Researcher: What surface does this 75-residue minibinder cover on the sulfurtransferase TusA homolog from Chromatiaceae?

The target is MSIVNYDIAIDATGLACPLPLLRIRKALAILEEGQVLYATATDPDSLRDIQAFSRITKNDLLESYEKESKYHFIIRKGTRTK

The starting binder is SRRRVLEEFIEIFRSFADKSPEAARLSINLAREIVLRGASREEVERRARELRRNFGEEGAMLGRWDIRLWERINQ

Modelled complex:
């Protein structure tokens, strides 16, 4: 099914913003730099929120796509907190 | 519940405190005014525009979330 290697996965489907982003933030906090998070969500505002969050917090949004009525995100933890 | 929704939004606003502590503080204060004091949509939109103007992309995102909060509790 998945063609993407990841270190952790979270399911944020059925949650309204900002809960998907909060879950993603918490997951990224426990990852090490370079590790990969796979996340799914159903709230259409999640795409814009996650794109902006990744850019501001310097994490890499490697992929985002819509499939089977879900939004899918592949996010690599970045090094920038300084 | 309104308080639970407020707590959810405050937690996400705090995640930006390292990058923009003043923007985070202003957004949290606005969130409290929305939920606890019934701030109007017009006031929330005005303060969101100020956040965007003063704090760039972070301010724009925080302001958008404050508008979303207003919509969540006033629908």
């Amino acid at each position: 099914m998945s063609i993407v290697n990841y270190d952790i996965a979270i399911d944020a489907t059925g949650l309204a913003c900002p809960l998907p982003l909060l879950r993603i933030r918490k997951a990224l906090a426990i990852l090490e730099e370079g590790q990969v998070l796979y996340a799914t969500a159903t709230d259409p505002d999640s795409l814009r929120d996650i794109q902006a969050f990744s850019r501001i917090t310097k994490n890499d949004l490697l992929e985002s796509y819509e499939k089977e009525s879900k939004y899918h995100f592949i996010i690599r933890k970045g090094t920038r907190t300084k | 519940s309104r308080r639970r929704v407020l707590e959810e939004f405050i937690e996400i606003f705090r995640s930006f405190a390292d990058k923009s502590p003043e923007a985070a503080r202003l957004s949290i204060n606005l969130a409290r005014e929305i939920v606890l004091r019934g701030a109007s949509r017009e006031e929330v939109e005005r303060r969101a525009r100020e956040l965007r103007r003063n704090f760039g992309e972070e301010g724009a995102m925080l302001g958008r979330w404050d508008i979303r909060l207003w919509e969540r509790i006033n629908q």

Modeller: It covers a nonpolar patch, including target Pro18, Leu21, Leu22, Phe53 and Ile56, along with charged Arg25, Asp45, Arg48, Asp49 and Arg55. Binder helices 1 and 4 make the contacts. All structures and binding effects here are computed, not measured. Each variant is built on and compared with the incumbent, the best design so far.

Researcher: Do S15A and E58R make the association less stable?

Modeller: No, predicted stability is about the same. In helix 1, binder Ala15 rests against target Arg25 as serine does, and in helix 4, Arg58 touches target Ile56 as glutamate does. The starting design remains the incumbent.

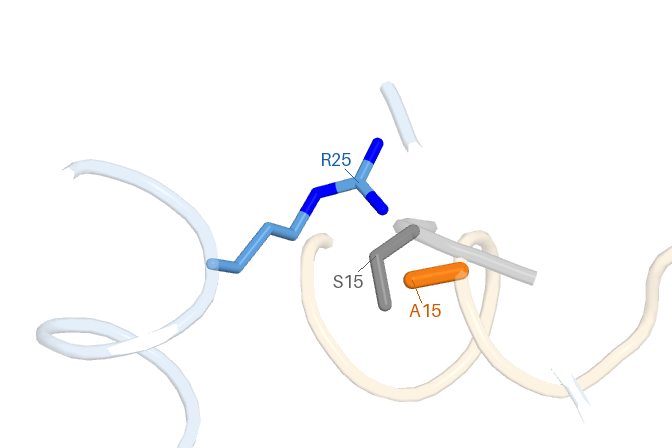
S15A beside target Arg25, with the old side chain gray, the new one orange and target residues blue. In every panel, a dashed line is a polar contact in that particular model; the text counts only contacts that most of the models share.

Researcher: What would you expect R64W with R72Q to do to binding?

Modeller: Probably nothing, so neither is kept. Binder Trp64 still touches target Arg48 and removes a pairing of like charges, but Gln72 loses arginine's hydrogen bond to the target Cys17 backbone. The effects could be small or could cancel.

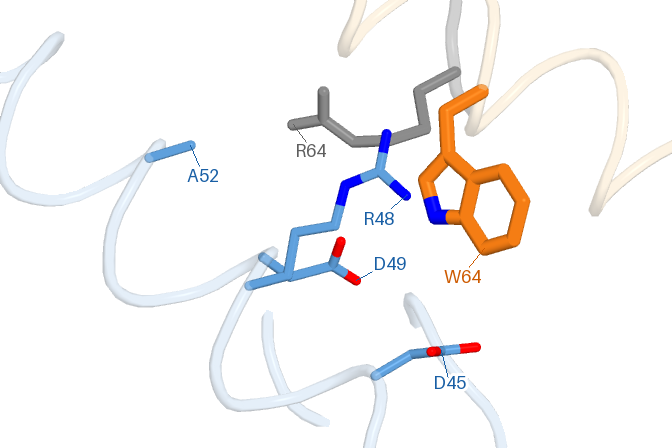
R64W near target Asp45, Arg48, Asp49 and Ala52.

Researcher: Suppose E8N and I12A were present. Would the binder be poorer?

Modeller: No, it is predicted to be better, and both swaps carry forward. Binder Asn8 touches target Pro18 as well as Leu19, while the smaller Ala12 keeps target Pro18 and Leu22 but gives up Leu21. Binder Phe9 now reaches target Cys17. Helix 1 may settle more comfortably, though neither swap can be credited alone.

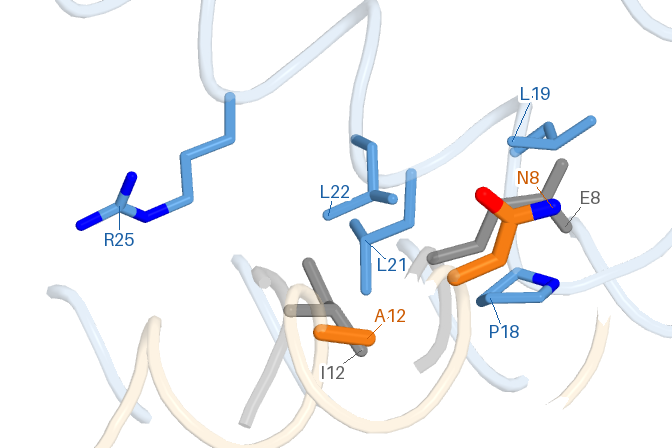
I12A and E8N with target Pro18, Leu19, Leu21 and Leu22.

Researcher: Is E58L a gain-of-affinity swap?

Modeller: Yes, predicted affinity improves greatly, making this the incumbent. Binder residue 58 still meets target Ile56, but leucine presumably suits that greasy neighbour better than a carboxylate, which is costly to remove from water. Elsewhere, binder Arg64 gains a salt bridge with target Asp49, and binder Ser15 a backbone hydrogen bond with target Arg25.

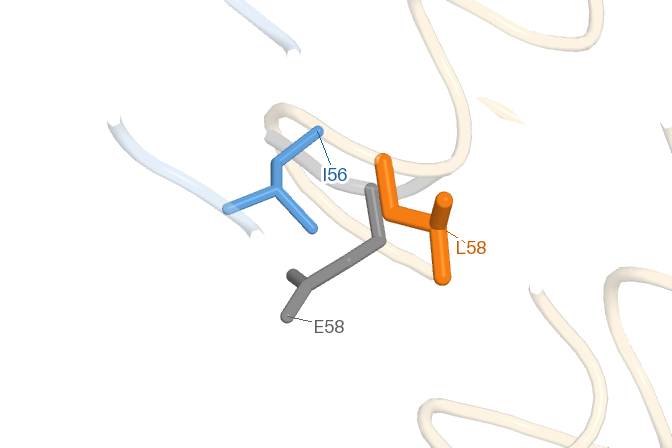
E58L beside target Ile56.

Researcher: Are F9G and R64F likely to strengthen binding?

Modeller: No, they probably weaken it severely, and the incumbent stays. They remove binder Phe9's ring from target Cys17 and Pro18, and Arg64's bridge to target Asp49. Glycine may also loosen helix 1. The variant cannot be placed reliably on the target, so its contacts are unknown.

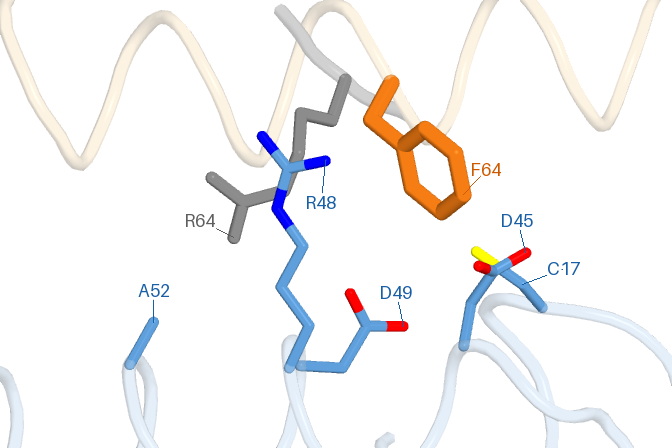
R64F with target Asp45, Arg48 and Asp49.

Researcher: Do S15Y and R64Y destabilize the association?

Modeller: Yes, the modelled complex is less stable, so both are dropped. Binder Tyr15 spreads over target Leu22, Arg25 and Lys26 without the backbone hydrogen bond, and Tyr64 trades the salt bridge with target Asp49 for a hydrogen bond. Binder Phe16 leaves target Phe53 and Ile56, suggesting that the added bulk shifts the binder.

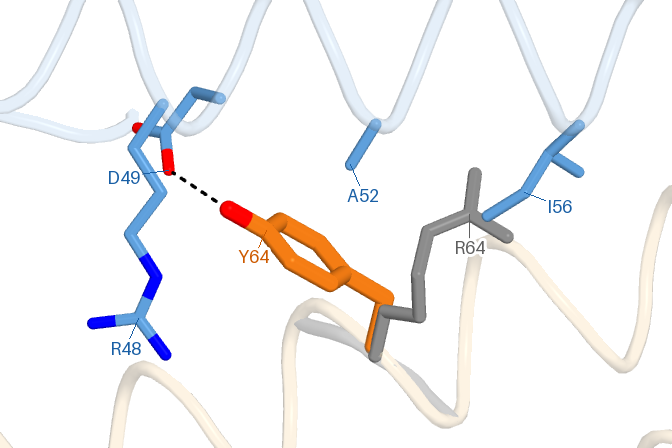
R64Y near target Arg48, Asp49 and Ala52, with the old binder laid onto the new pose.

Researcher: What should W65F do to binding strength?

Modeller: Probably increase it greatly, and it joins the incumbent. Like tryptophan, binder Phe65 in helix 4 lies against target Cys17, Pro18, Leu21 and Asp49, although the hydrogen bond to Asp49 goes. Binder Ser15 adds a hydrogen bond to target Arg25. The smaller ring may fit well enough to outweigh the lost bond.

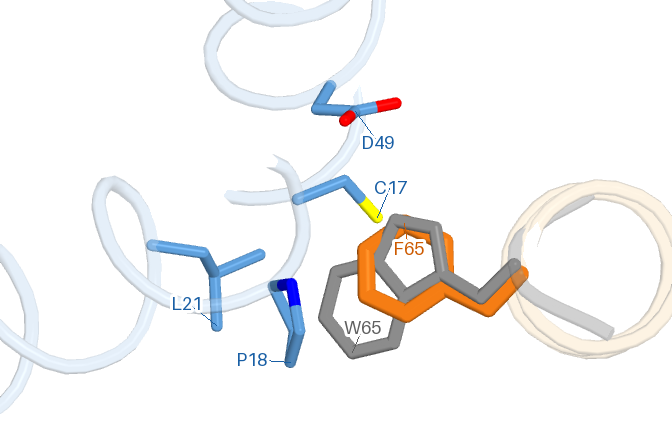
W65F among target Cys17, Pro18, Leu21 and Asp49.

Researcher: Would F65T make a poorer binder?

Modeller: Yes, a far poorer one by prediction, so phenylalanine stays. Binder Thr65 only grazes target Cys17 and misses the ring's other partners. It is apparently too short to fill this space.

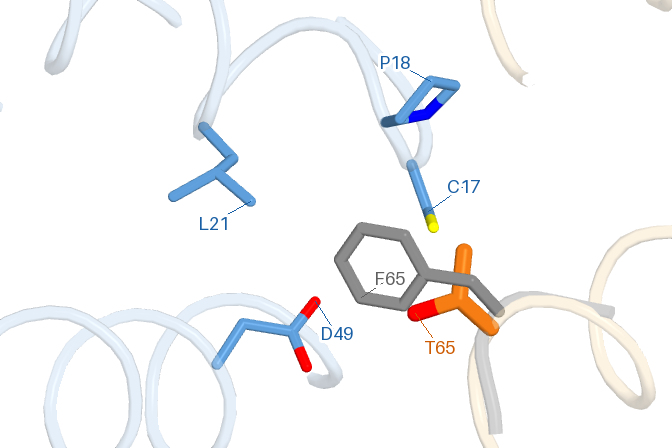
F65T among target Cys17, Pro18, Leu21 and Asp49.

Researcher: Do S15E and M61I together gain affinity?

Modeller: No, computed affinity falls sharply, and neither is retained. Binder Glu15 replaces one hydrogen bond to target Arg25 with a salt bridge, and Ile61 touches target Ala52 besides Ile56. However, binder Lys19 and Leu58 both lose target Ile56, which may matter more than those additions.

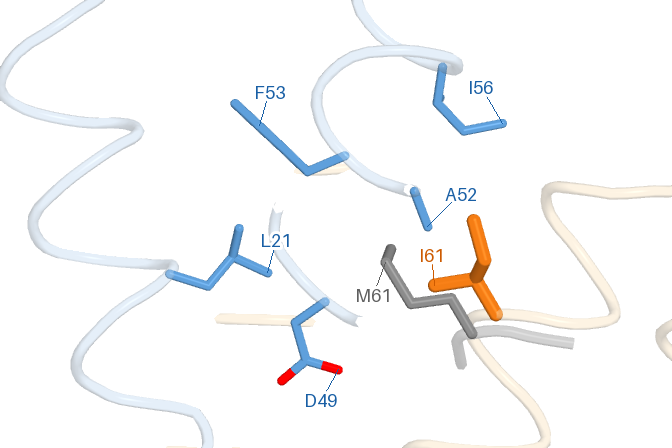
M61I near target Ala52, Phe53 and Ile56.

Researcher: Is R72E likely to strengthen binding?

Modeller: No, it is probably neutral, leaving the incumbent unchanged. Binder Glu72 has no lasting target contact, so arginine's hydrogen bond to the target Cys17 backbone looks dispensable. A new salt bridge from binder Arg68 to target Asp43 may partly compensate.

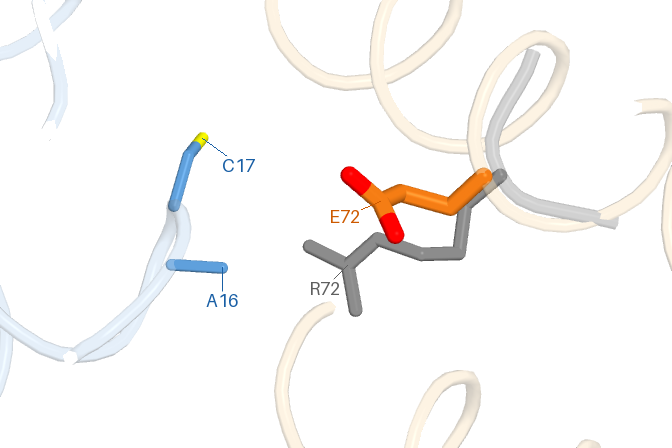
R72E near target Ala16 and Cys17.

Researcher: Does L36E make the association less stable?

Modeller: No, predicted stability is similar, and the swap is not adopted. Binder residue 36 sits in helix 2, where neither side chain steadily touches the target.

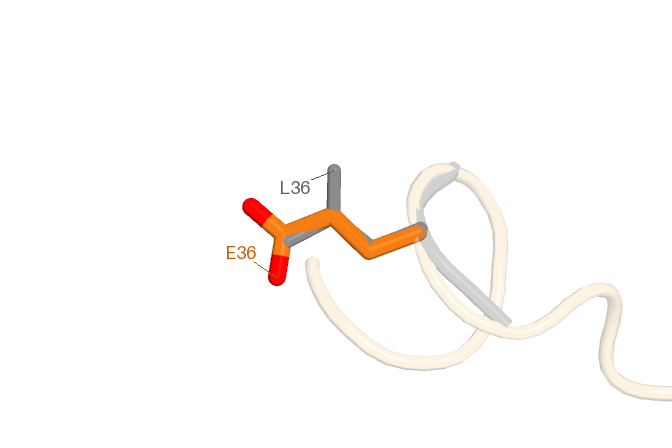
L36E, with no target residue close enough to draw.

Researcher: What do you expect from F16L?

Modeller: Probably weaker binding, so binder Phe16 stays. Its ring spans target Leu21, Phe53 and Ile56, whereas leucine reaches only the first two. Binder Lys19 also loses target Ile56. The ring's reach seems useful for covering this nonpolar patch.

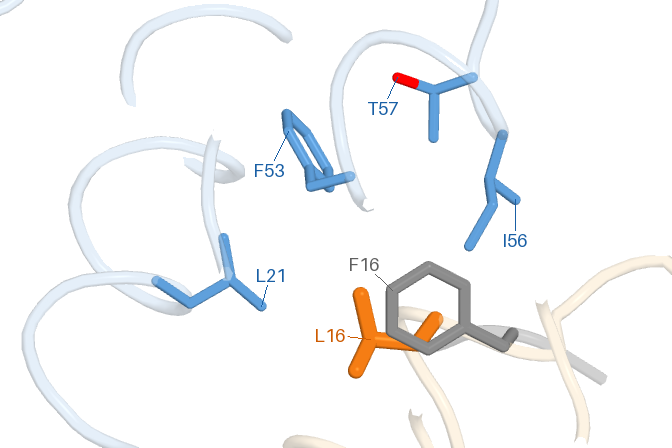
F16L with target Leu21, Phe53 and Ile56.

Researcher: Suppose the binder carried F9I and M61L. Would it be poorer?

Modeller: Yes, much poorer in the prediction, and both are set aside. Binder Ile9 keeps target Pro18 but loses Cys17, and binder Asn8 slips off target Pro18. Binder Leu61 keeps target Ile56 and brings a nonpolar branch against charged Asp49. Either swap could be responsible.

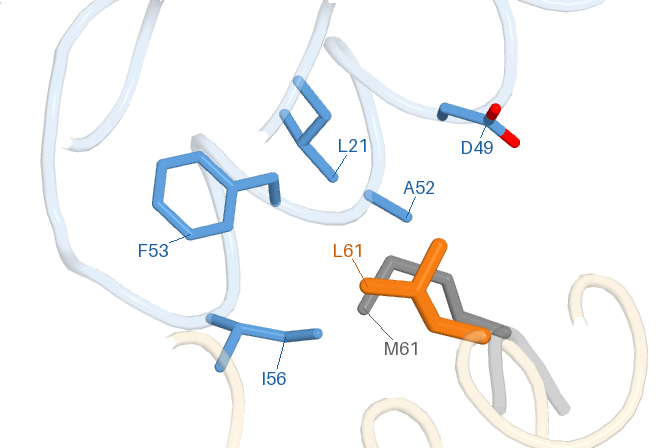
M61L near target Asp49, Ala52 and Ile56.

Researcher: Is M61Y a gain-of-affinity swap?

Modeller: No, it reduces predicted affinity, so methionine remains. Beyond target Ile56, binder Tyr61 reaches Leu21, Asp49, Ala52 and Phe53, and hydrogen bonds to the Asp49 backbone. Yet binder Arg64 loses its salt bridge and binder Lys19 leaves target Ile56. The ring may win its contacts at the expense of the surrounding fit.

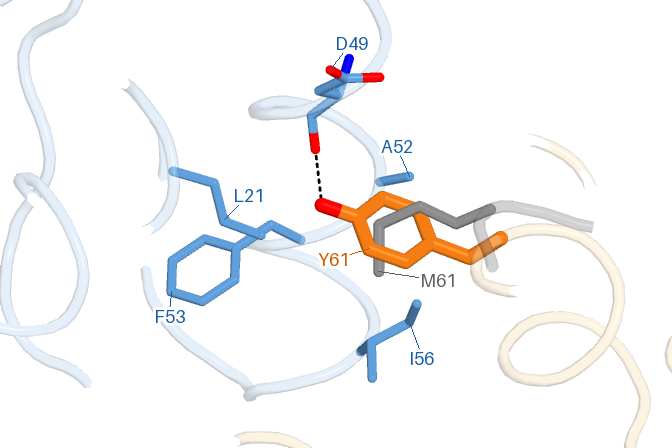
M61Y among target Leu21, Asp49, Ala52, Phe53 and Ile56.

Researcher: Is S15E alone likely to strengthen binding?

Modeller: No, it probably weakens it, and serine stays. Binder Glu15 forms a salt bridge with target Arg25, but binder Ala12 loses target Leu22, and binder Phe16 and Lys19 lose target Ile56. The charge pair seems not to repay the lost packing. The steeper fall alongside M61I suggests that isoleucine adds harm there.

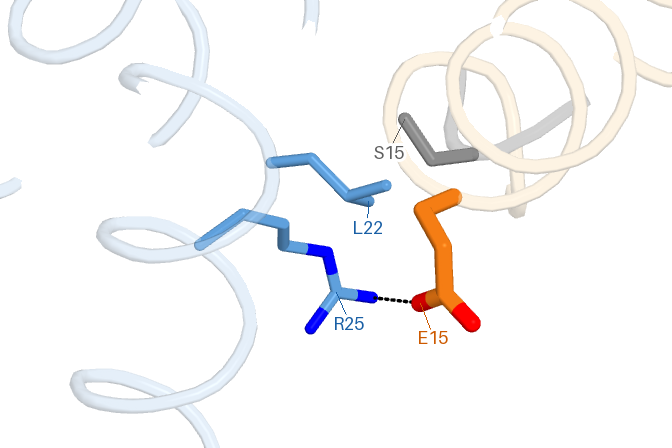
S15E beside target Leu22 and Arg25.

Researcher: Does R37E destabilize the complex?

Modeller: No, computed stability is about the same, and the incumbent holds. With either charge, this position in binder helix 2 has no persistent target partner.

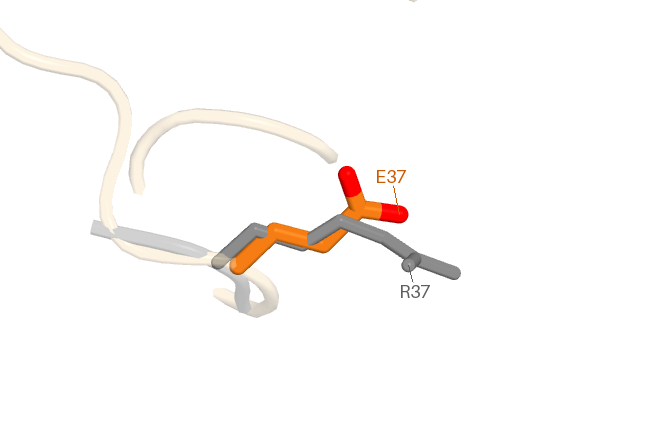
R37E, with no target residue near enough to show.

Researcher: What would R64Q do to binding, if anything?

Modeller: Probably nothing, so it is not carried forward. Binder Arg64 pairs with target Asp49 but also sits near positive Arg48, while glutamine engages neither. Losing an attraction and a repulsion together may even out.

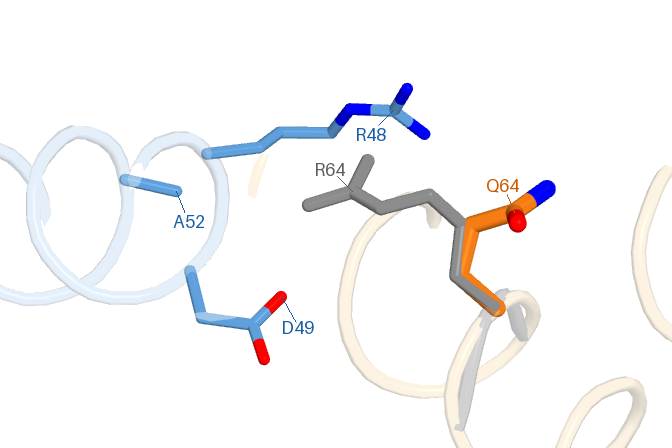
R64Q near target Arg48, Asp49 and Ala52.

Researcher: With R68H, would the binder be poorer?

Modeller: Yes, it is expected to be, and arginine is retained. Binder Arg68 in helix 4 forms salt bridges with target Asp45 and Asp49. Histidine still touches target Cys17 and hydrogen bonds to Asp45, but loses both bridges, presumably because it is shorter and mostly uncharged.

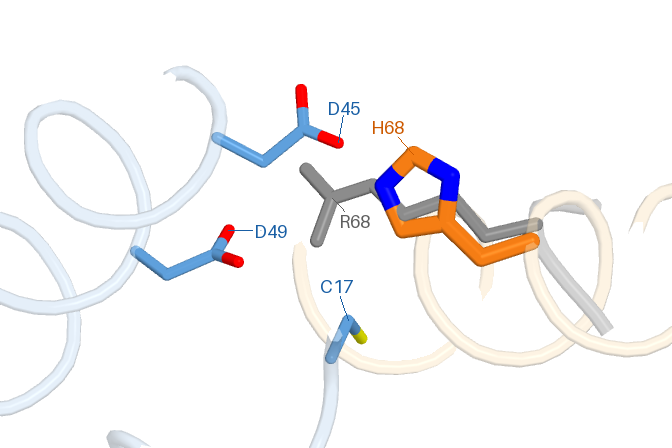
R68H with target Cys17, Asp45 and Asp49.

Researcher: Which design ranks highest overall?

Modeller: The one carrying E8N, I12A, E58L and W65F. It is predicted to bind far better than the start, with a confidently modelled interface.

Its sequence is SRRRVLENFIEAFRSFADKSPEAARLSINLAREIVLRGASREEVERRARELRRNFGELGAMLGRFDIRLWERINQ

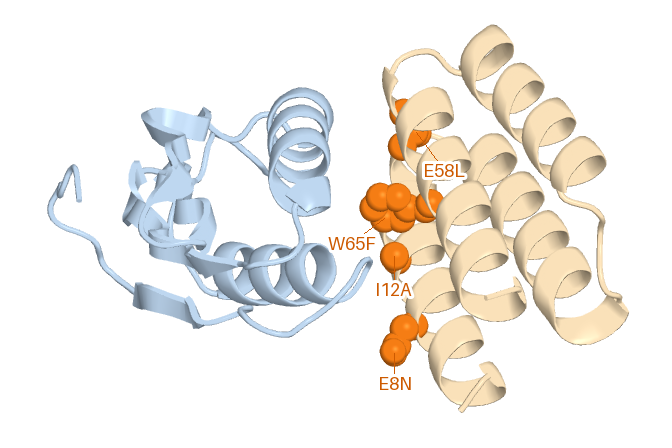
The whole final complex, target pale blue and binder pale orange, with side chains that differ from the start as orange spheres.

Researcher: What does this target want from a binder?

Modeller: The predictions favor nonpolar side chains of well-matched size. Binder Phe65 suits target Cys17, Pro18 and Leu21 better than tryptophan or threonine does, while binder Phe16, Leu58 and flexible Met61 gather around target Ile56. Binder Asn8, Phe9 and Ala12 are favored near target Pro18, though only paired swaps support them.

Among polar positions, the predictions favor small, hydrogen-bonding Ser15 facing target Arg25, and long, positive Arg68 spanning target Asp45 and Asp49. Binder positions 36, 37, 64 and 72 tolerate the single swaps tried. They argue against shrinking binder Phe16 or Phe65, and against glutamate at binder position 15 or 58 or tyrosine at 61. Above all, avoid buying an extra contact at the cost of the packing around target Ile56.